# Designing a minibinder against DsbA

An exposed cysteine, the first in a Cys-Pro-His-Cys motif, marks the site on our target, the thiol:disulfide interchange protein DsbA from Burkholderiales. All structures and effects on binding described here come from computer prediction, not from experiment.

Target: MRFLRFLRPLLAAVTLVAATGGAMAADTGFTTLPTPVRTDTGKKVEVVEYFMYSCPHCYALDPLMHDWVKKQGDKIAFRRIHLAFSGPKDPQAHAYATLEAMGQLDQFHDKIFRAIHVERNRLNRDDAILDLLVKNGIDKAKYLDMFNSFGVQTKLKRNEQLIAASKIDSAPTIVIDGRFVTSPAQLSRPGQSEPQTQAATLRVMDELVARVLKERAPAPAKK

Starting binder: SVIDSLRELYEEIRNIEDFSPRDEEFLEMVLDLYKNYRENGGEEDDEAVLRRIRILENMFDMDR

Folding the sequences together gives this model.
Amino acid sequence: MRFLRFLRPLLAAVTLVAATGGAMAADTGFTTLPTPVRTDTGKKVEVVEYFMYSCPHCYALDPLMHDWVKKQGDKIAFRRIHLAFSGPKDPQAHAYATLEAMGQLDQFHDKIFRAIHVERNRLNRDDAILDLLVKNGIDKAKYLDMFNSFGVQTKLKRNEQLIAASKIDSAPTIVIDGRFVTSPAQLSRPGQSEPQTQAATLRVMDELVARVLKERAPAPAKK
Amino acid sequence: SVIDSLRELYEEIRNIEDFSPRDEEFLEMVLDLYKNYRENGGEEDDEAVLRRIRILENMFDMDR
């Protein structure tokens, strides 16, 4: 009863004009976190992609994300956080954090995605991932040493805290400046193709980076 | 509950028309969540597990 009374005036007006859809739900294409997550990226705009190797939408977005990051150049500090989808011991999240700590993500990132989505190797066990990495030239002893390190365990714990603080509810999700959250899921519409949704997401990301840079610009210098 | 949410999502995905390889990937992800919840669910708050189910639901819904 309170719900119906509250909605009746609003729905009548909105239904007449804005009933055609997305303007009510996604007119900005992003949400703002009520409590910002602190960033440590100095003058660069922090851009974090929350993703999973097993996510087909993450795989499909990855080439576009690569090109977008390259286009941004020194404006941004880009990193990824792999979701601990299957829990605290998620094999893919653990492998990602290990490769990140070793500085070897660039060598293996695409191989892991392709193994899952092209070769249909699920990589849902630590040993399966290790076998893939060794086959592709990683130093097994160095990898296992890092994999078992306190540093990687600390990184995984912090990543879970960031996932919670960022209110991640889809993959992929992009968080800009620890404040603005956008995703293909938020921008998807019935009848809209995945490439169209991806393009819309990248446009929102462009706008958010530009907004943050404008906020940080010094006041115009006096002559 | 966590188990009820997982079962509902599994049945929804399994019963779609024109089942695709991508839909099979989503089913496998549901089974992964179930297995890990059974093996490790007592170590985490149910909210963390429910968040992961919601992530999977949104990924599946976007594909539709």
């Amino acid at each position: 009863m309170r719900f119906l009374r509250f909605l009746r005036p609003l729905l009548a007006a909105v239904t007449l004009v804005a009933a055609t859809g997305g303007a009510m739900a996604a007119d900005t294409g992003f949400t703002t976190l009520p409590t910002p997550v602190r960033t440590d990226t100095g003058k660069k705009v922090e851009v974090v992609e929350y993703f999973m190797y097993s996510c087909p939408h993450c795989y499909a977005l990855d080439p576009l994300m690569h090109d977008w990051v390259k286009k941004q150049g020194d404006k941004i500090a880009f990193r990824r956080i792999h979701l601990a989808f299957s829990g605290p011991k998620d094999p893919q999240a653990h492998a990602y954090a290990t490769l990140e700590a070793m500085g070897q993500l660039d060598q293996f990132h695409d191989k892991i995605f392709r193994a899952i989505h092209v070769e249909r190797n699920r990589l849902n066990r630590d040993d399966a991932i290790l076998d893939l990495l060794v086959k592709n030239g990683i130093d097994k002893a160095k990898y296992l040493d890092m994999f078992n390190s306190f540093g990687v365990q600390t990184k995984l714990k912090r990543n879970e805290q960031l996932i919670a603080a960022s209110k991640i509810d889809s993959a992929p999700t992009i968080v800009i400046d620890g404040r603005f959250v956008t995703s293909p899921a938020q921008l998807s519409r019935p009848g809209q193709s995945e490439p169209q949704t991806q393009a819309a997401t990248l446009r929102v990301m462009d706008e958010l980076v530009a907004r943050v840079l404008k906020e940080r610009a010094p006041a115009p210098a006096k002559k | 509950s966590v188990i009820d949410s997982l079962r509902e999502l599994y049945e929804e995905i399994r019963n779609i028309e024109d089942f695709s390889p991508r839909d099979e990937e989503f089913l496998e992800m549901v089974l992964d969540l179930y297995k890990n919840y059974r093996e490790n669910g007592g170590e985490e708050d149910d909210e963390a597990v429910l968040r992961r189910i919601r992530i999977l639901e949104n990924m599946f819904d976007m594909d539709r």

The 64-residue binder docks through its second and third helices. Helix 2 runs past target P56, F85 and R122, while helix 3 stretches from target E160 to the motif's C55 and H57. Each mutant is built on the incumbent, the best design so far, and compared with it. Mutations always refer to the binder.

## R52V/R54K/M59W/M62S

This mutant scores far below the starting design. It has no reliable docked position, so its new contacts cannot be read. Originally, binder R52 hydrogen-bonds to the backbone of target A84 and pairs with target E160, and valine can do neither. Binder M59 lies against target C55, binder M62 covers target H57 and P184, and binder R54 only grazes the surface. Several helix 3 anchors change at once, so none can be singled out.

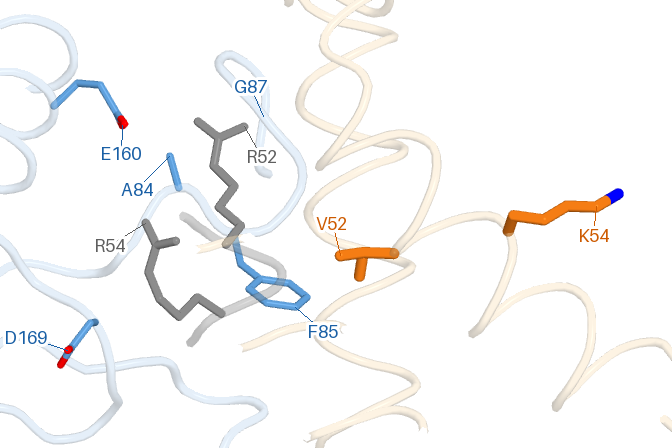
R52V and R54K laid onto the earlier pose near target A84, F85, E160 and D169, with old side chains gray, new ones orange and target residues blue. The close-ups each come from a single predicted structure, whose polar contacts are dashed; the text follows the consensus of the predictions, so the two can differ.

## E28L/E44L/R51Y/I55Q

Predicted affinity decreases sharply. Binder L28 touches target R122 without the former salt bridge, and binder L44 leaves target P88. Binder Y51 trades target I163 and A164 for a backbone hydrogen bond to I168. Where binder I55 nestled against target L83 and I168, glutamine makes only glancing contact. The pose shifts, plausibly because helix 3 loses nonpolar packing.

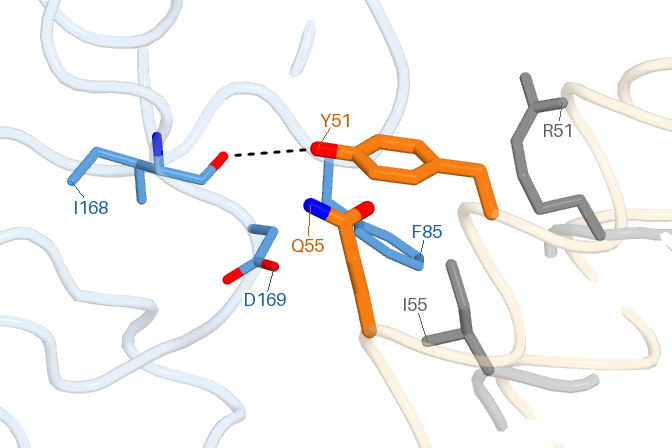
I55Q and R51Y near target F85, I168 and D169, with the old binder laid onto the new pose.

## R54N/M62N

The modelled interface deteriorates. Binder N54 gains a hydrogen bond to the backbone of target D169, but binder N62 abandons the patch of target H57, P184, A185 and S188. The binder moves, and its D32 loses a salt bridge to target R122. A short, polar amide is probably a poor substitute for methionine on this patch.

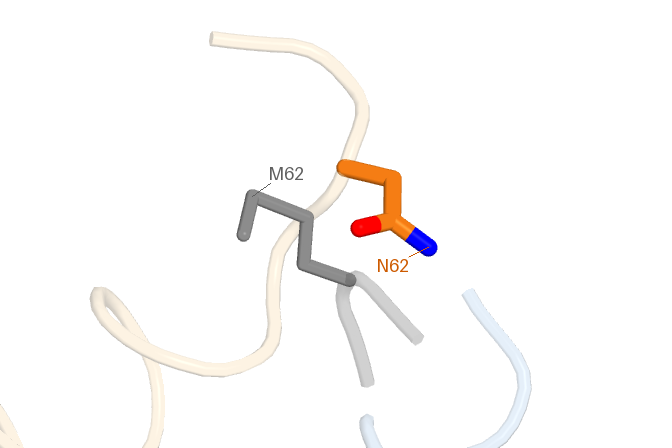
M62N, with the old binder laid onto the new pose and no target residue near enough to draw.

## M62L/D63I

Predicted affinity is essentially unchanged, and the starting design stays. Binder L62 retains target H57 and P184, while binder I63 reaches target E194. Elsewhere, binder R52 loses its salt bridge to target E160. Compared with asparagine, leucine suggests that a nonpolar side chain can do much of methionine's job.

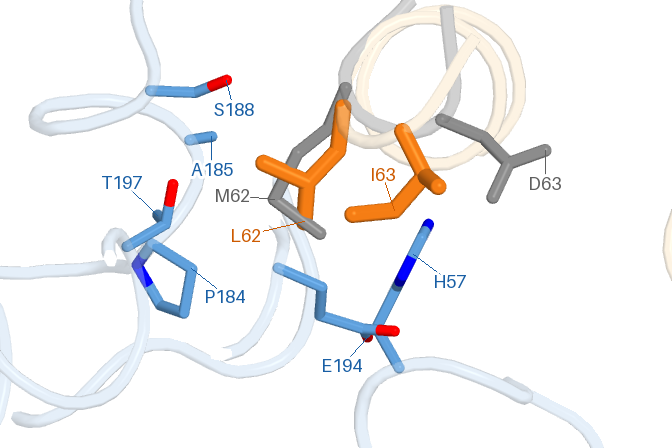
M62L and D63I among target H57, P184, A185 and E194.

## R22V/L33S

The pair scores well below the incumbent, a large drop. Binder V22 still meets target P56 but cannot form arginine's salt bridge to target E194. Binder S33 still touches target F85, though serine offers an aromatic ring much less nonpolar surface than leucine does. Either loss could underlie the accompanying shift in pose.

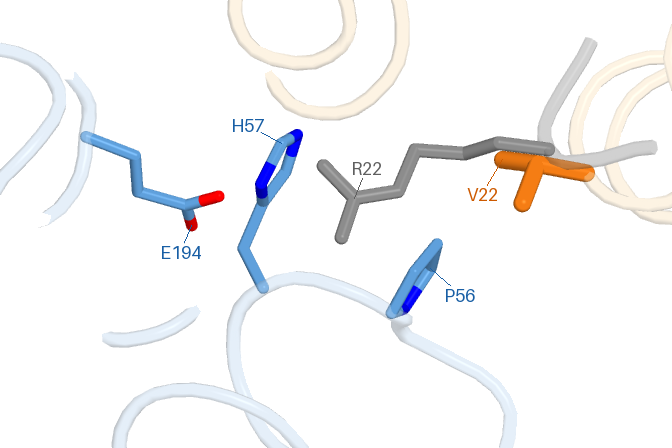
R22V beside target P56, H57 and E194.

## P21Y/D32E/N58F/D63N

This mutant scores level with the incumbent and is set aside. Binder Y21 rests on target R120, and binder E32 keeps the salt bridge to target R122 while adding a hydrogen bond to N124. Binder F58 exchanges a backbone hydrogen bond to target D169 for contact with target F6, and binder N63 stays peripheral. Gains and losses may cancel.

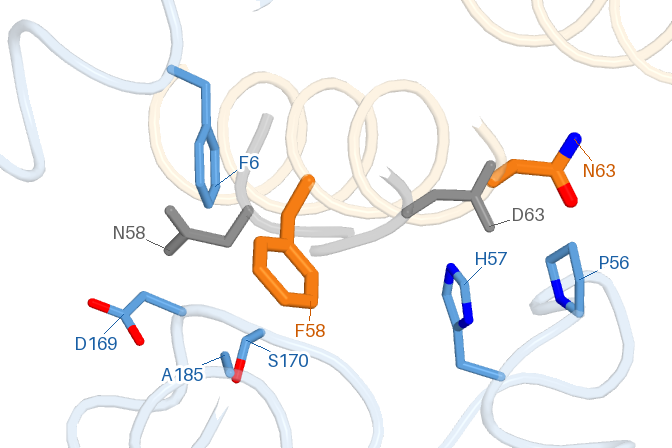
N58F and D63N near target F6, H57, D169 and S170.

## E12R/E28F

Predicted affinity increases, making this mutant the incumbent. Binder position 12, on helix 1, has no lasting target contact before or after. Binder F28 gives up the salt bridge to target R122 but still lies against it. An aromatic ring can attract arginine's flat, charged end, which may explain the gain, although an indirect effect of E12R cannot be excluded.

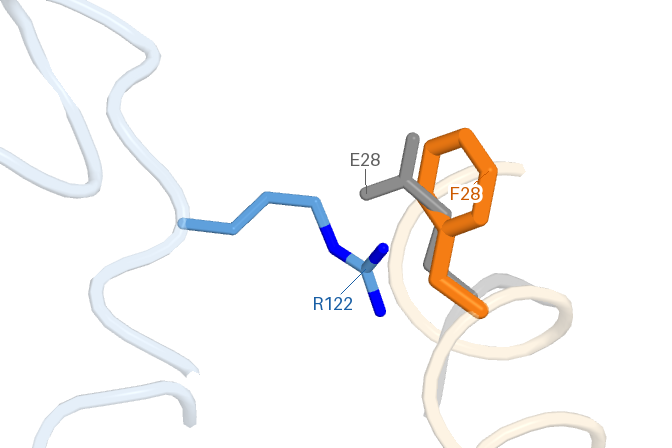
E28F beside target R122.

## E24G/F26Y/N40Y/E43I

The modelled interface improves, and all four mutations are carried forward. Binder Y40 reaches target P88, which asparagine did not, while binder Y26 keeps phenylalanine's contact with target P56. Binder G24 and I43 make no sustained contact. Elsewhere, binder E25 switches from target R120 to R122, binder R51 pairs with target E160, and binder R22 loses target E194. Aromatic rings pack well on proline, so Y40 is a plausible contributor, but it is never tested alone.

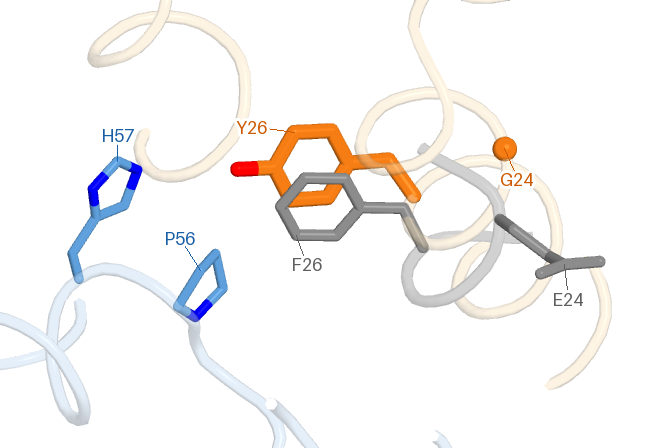
F26Y and E24G, shown with target P56 and H57.

## R54N/L56Y

Here the modelled interface deteriorates badly. Binder position 54 skims target D169 with either side chain. Binder L56 had packed on target F85, whereas tyrosine meets target M52 instead. The pose shifts, and binder M29 also leaves target F85. Tyrosine may be too bulky here, though R54N appears in an earlier lower-scoring mutant too and could share the blame.

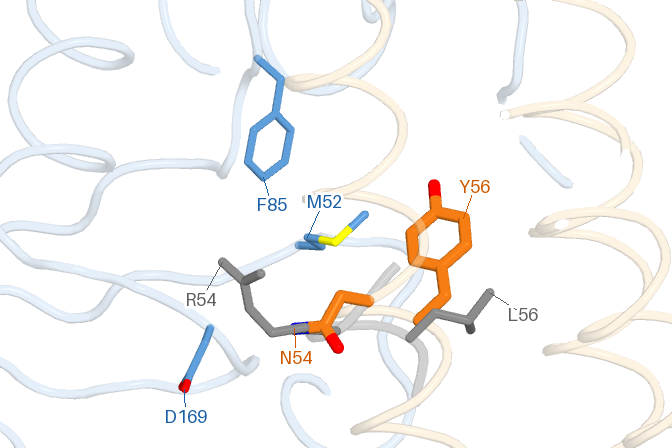
L56Y and R54N near target M52, F85 and D169.

## E17L/F28E/N36Q/E44W

The mutant falls far below the incumbent. Binder L17 stays off the target, and binder E28 restores its salt bridge to target R122. The longer binder Q36 loses asparagine's hydrogen bond to the backbone of target S86, while binder W44 moves from target P88 to S86 and G87. Binder D32 also lets go of target S86, suggesting that larger side chains disturb the fit along this loop.

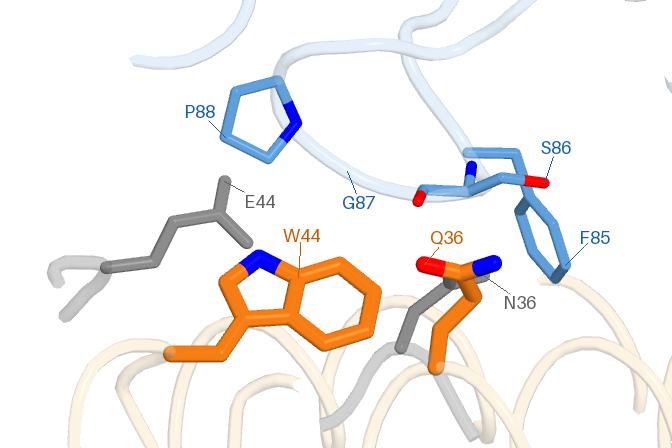
E44W and N36Q along the target loop from F85 to P88.

## D18V/M29H/A48Y/M59W

Predicted affinity decreases. Binder V18 makes no lasting contact, and binder H29 keeps target F85 but loses S54. Binder W59 preserves methionine's contacts and adds a backbone hydrogen bond to target A171. Binder Y48 now engages target E160 and I163, while binder R51 leaves both and approaches the like-charged target K167. That displacement may outweigh the added contacts.

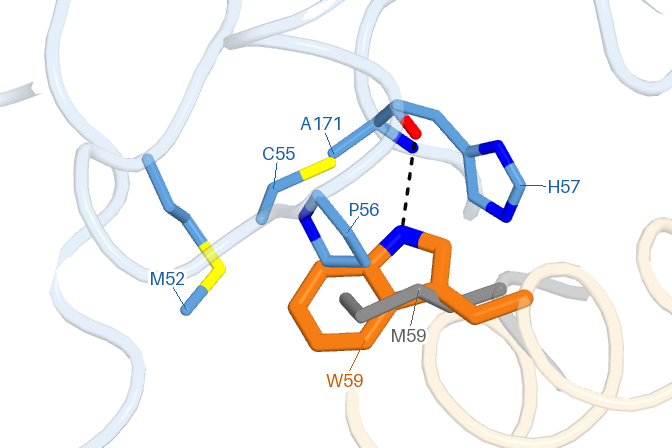
M59W among target M52, C55, P56, H57 and A171.

## E17R/R22K/F28Y/N36D

This combination scores below the incumbent. Binder R17 remains clear of the target, and binder K22 and Y28 keep their contacts with target P56 and R122, respectively. Binder D36 loses the hydrogen bond to the backbone of target S86, and binder D32 turns from target S86 to R122. Aspartate lacks asparagine's hydrogen-bond donor, one possible cause.

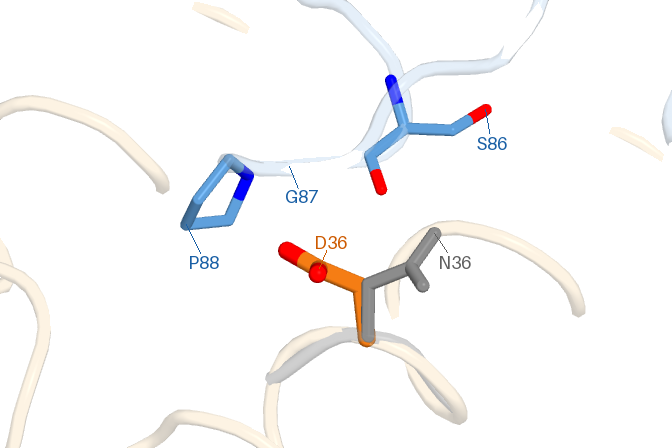
N36D beside target S86, G87 and P88.

## S20T/F28E/D32E/N36S

Predicted affinity holds steady, so the incumbent stays. Binder T20 is away from the interface. Binder E28 and E32 both pair with target R122, replacing the aromatic contact and a hydrogen bond to target S86. Unlike glutamine or aspartate, binder S36 preserves the bond to the S86 backbone. The tie suggests that F28 is dispensable in this setting.

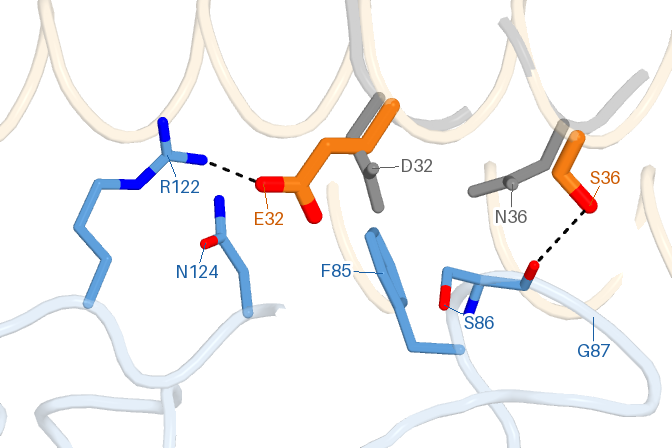
N36S and D32E near target S86, R122 and N124.

## R22Y/E25K

The modelled interface deteriorates with this pair. Binder Y22 only brushes target P56, and binder Y26 loses it too. Binder K25 reverses the charge that paired with target R122, removing the salt bridge. Both looser packing and a positive charge facing a basic patch could contribute.

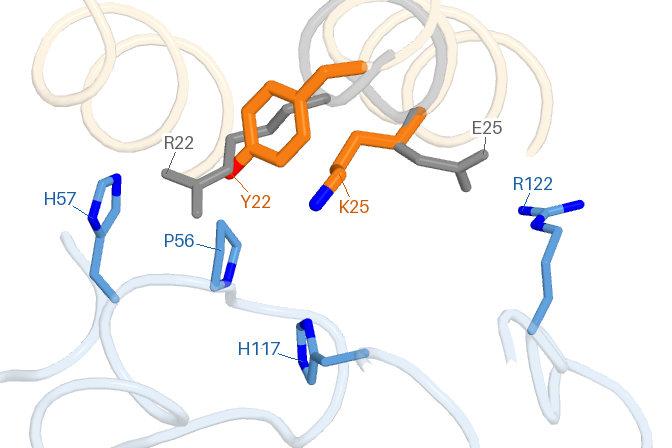
R22Y and E25K near target P56, H57, H117 and R122.

## R22W/Y26N/R52F/M62L

Predicted affinity decreases steeply. Binder W22 spreads over target P56, H57 and E194, but binder N26 scarcely reaches that proline. Binder F52 packs on target A84 and F85 while forfeiting arginine's backbone hydrogen bond and its salt bridge to target E160. Binder L62 keeps only target H57, and the pose shifts. Since M62L was tolerated earlier, the losses at binder positions 26 and 52 are likelier causes.

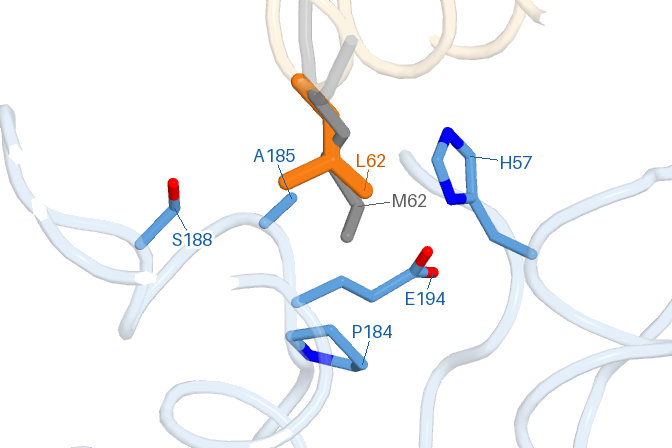
M62L near target H57, P184 and A185.

## What DsbA wants from a binder

The best design carries E12R/E24G/F26Y/E28F/N40Y/E43I and scores far above the start, with a confidently predicted interface.

Final binder: SVIDSLRELYERIRNIEDFSPRDGEYLFMVLDLYKNYREYGGIEDDEAVLRRIRILENMFDMDR

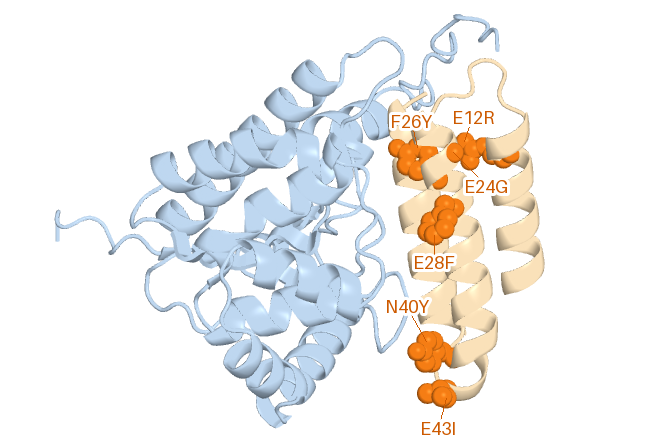
The final complex, with the target pale blue, the binder pale orange and side chains that differ from the start as orange spheres.

Every mutant combines mutations, so preferences at single positions remain inferences. The predictions favor a nonpolar core: binder M29, L33 and L56 around target F85, binder I55 against target L83, and binder M59 over target C55. Binder position 62 suits methionine, or possibly leucine, against target H57 and P184. Aromatic side chains at binder positions 26 and 40 cover target P56 and P88.

Around that core, the predictions favor arginines at binder positions 51 and 52 facing target E160, with R52 also bonding to the target A84 backbone. Binder position 36 suits asparagine or serine, which reach the target S86 backbone. Target R122 accepts glutamate at binder position 25 and either phenylalanine or glutamate at 28. Binder R22 is worth keeping beside target P56, since every mutant that replaces it scores lower.

The predictions argue against polar replacements in the core, extra bulk at binder positions 44 and 56, a positive charge at 25, and losing the arginine at 52. Added contacts alone are a poor guide, because several mutants gain them while disturbing existing ones and score lower.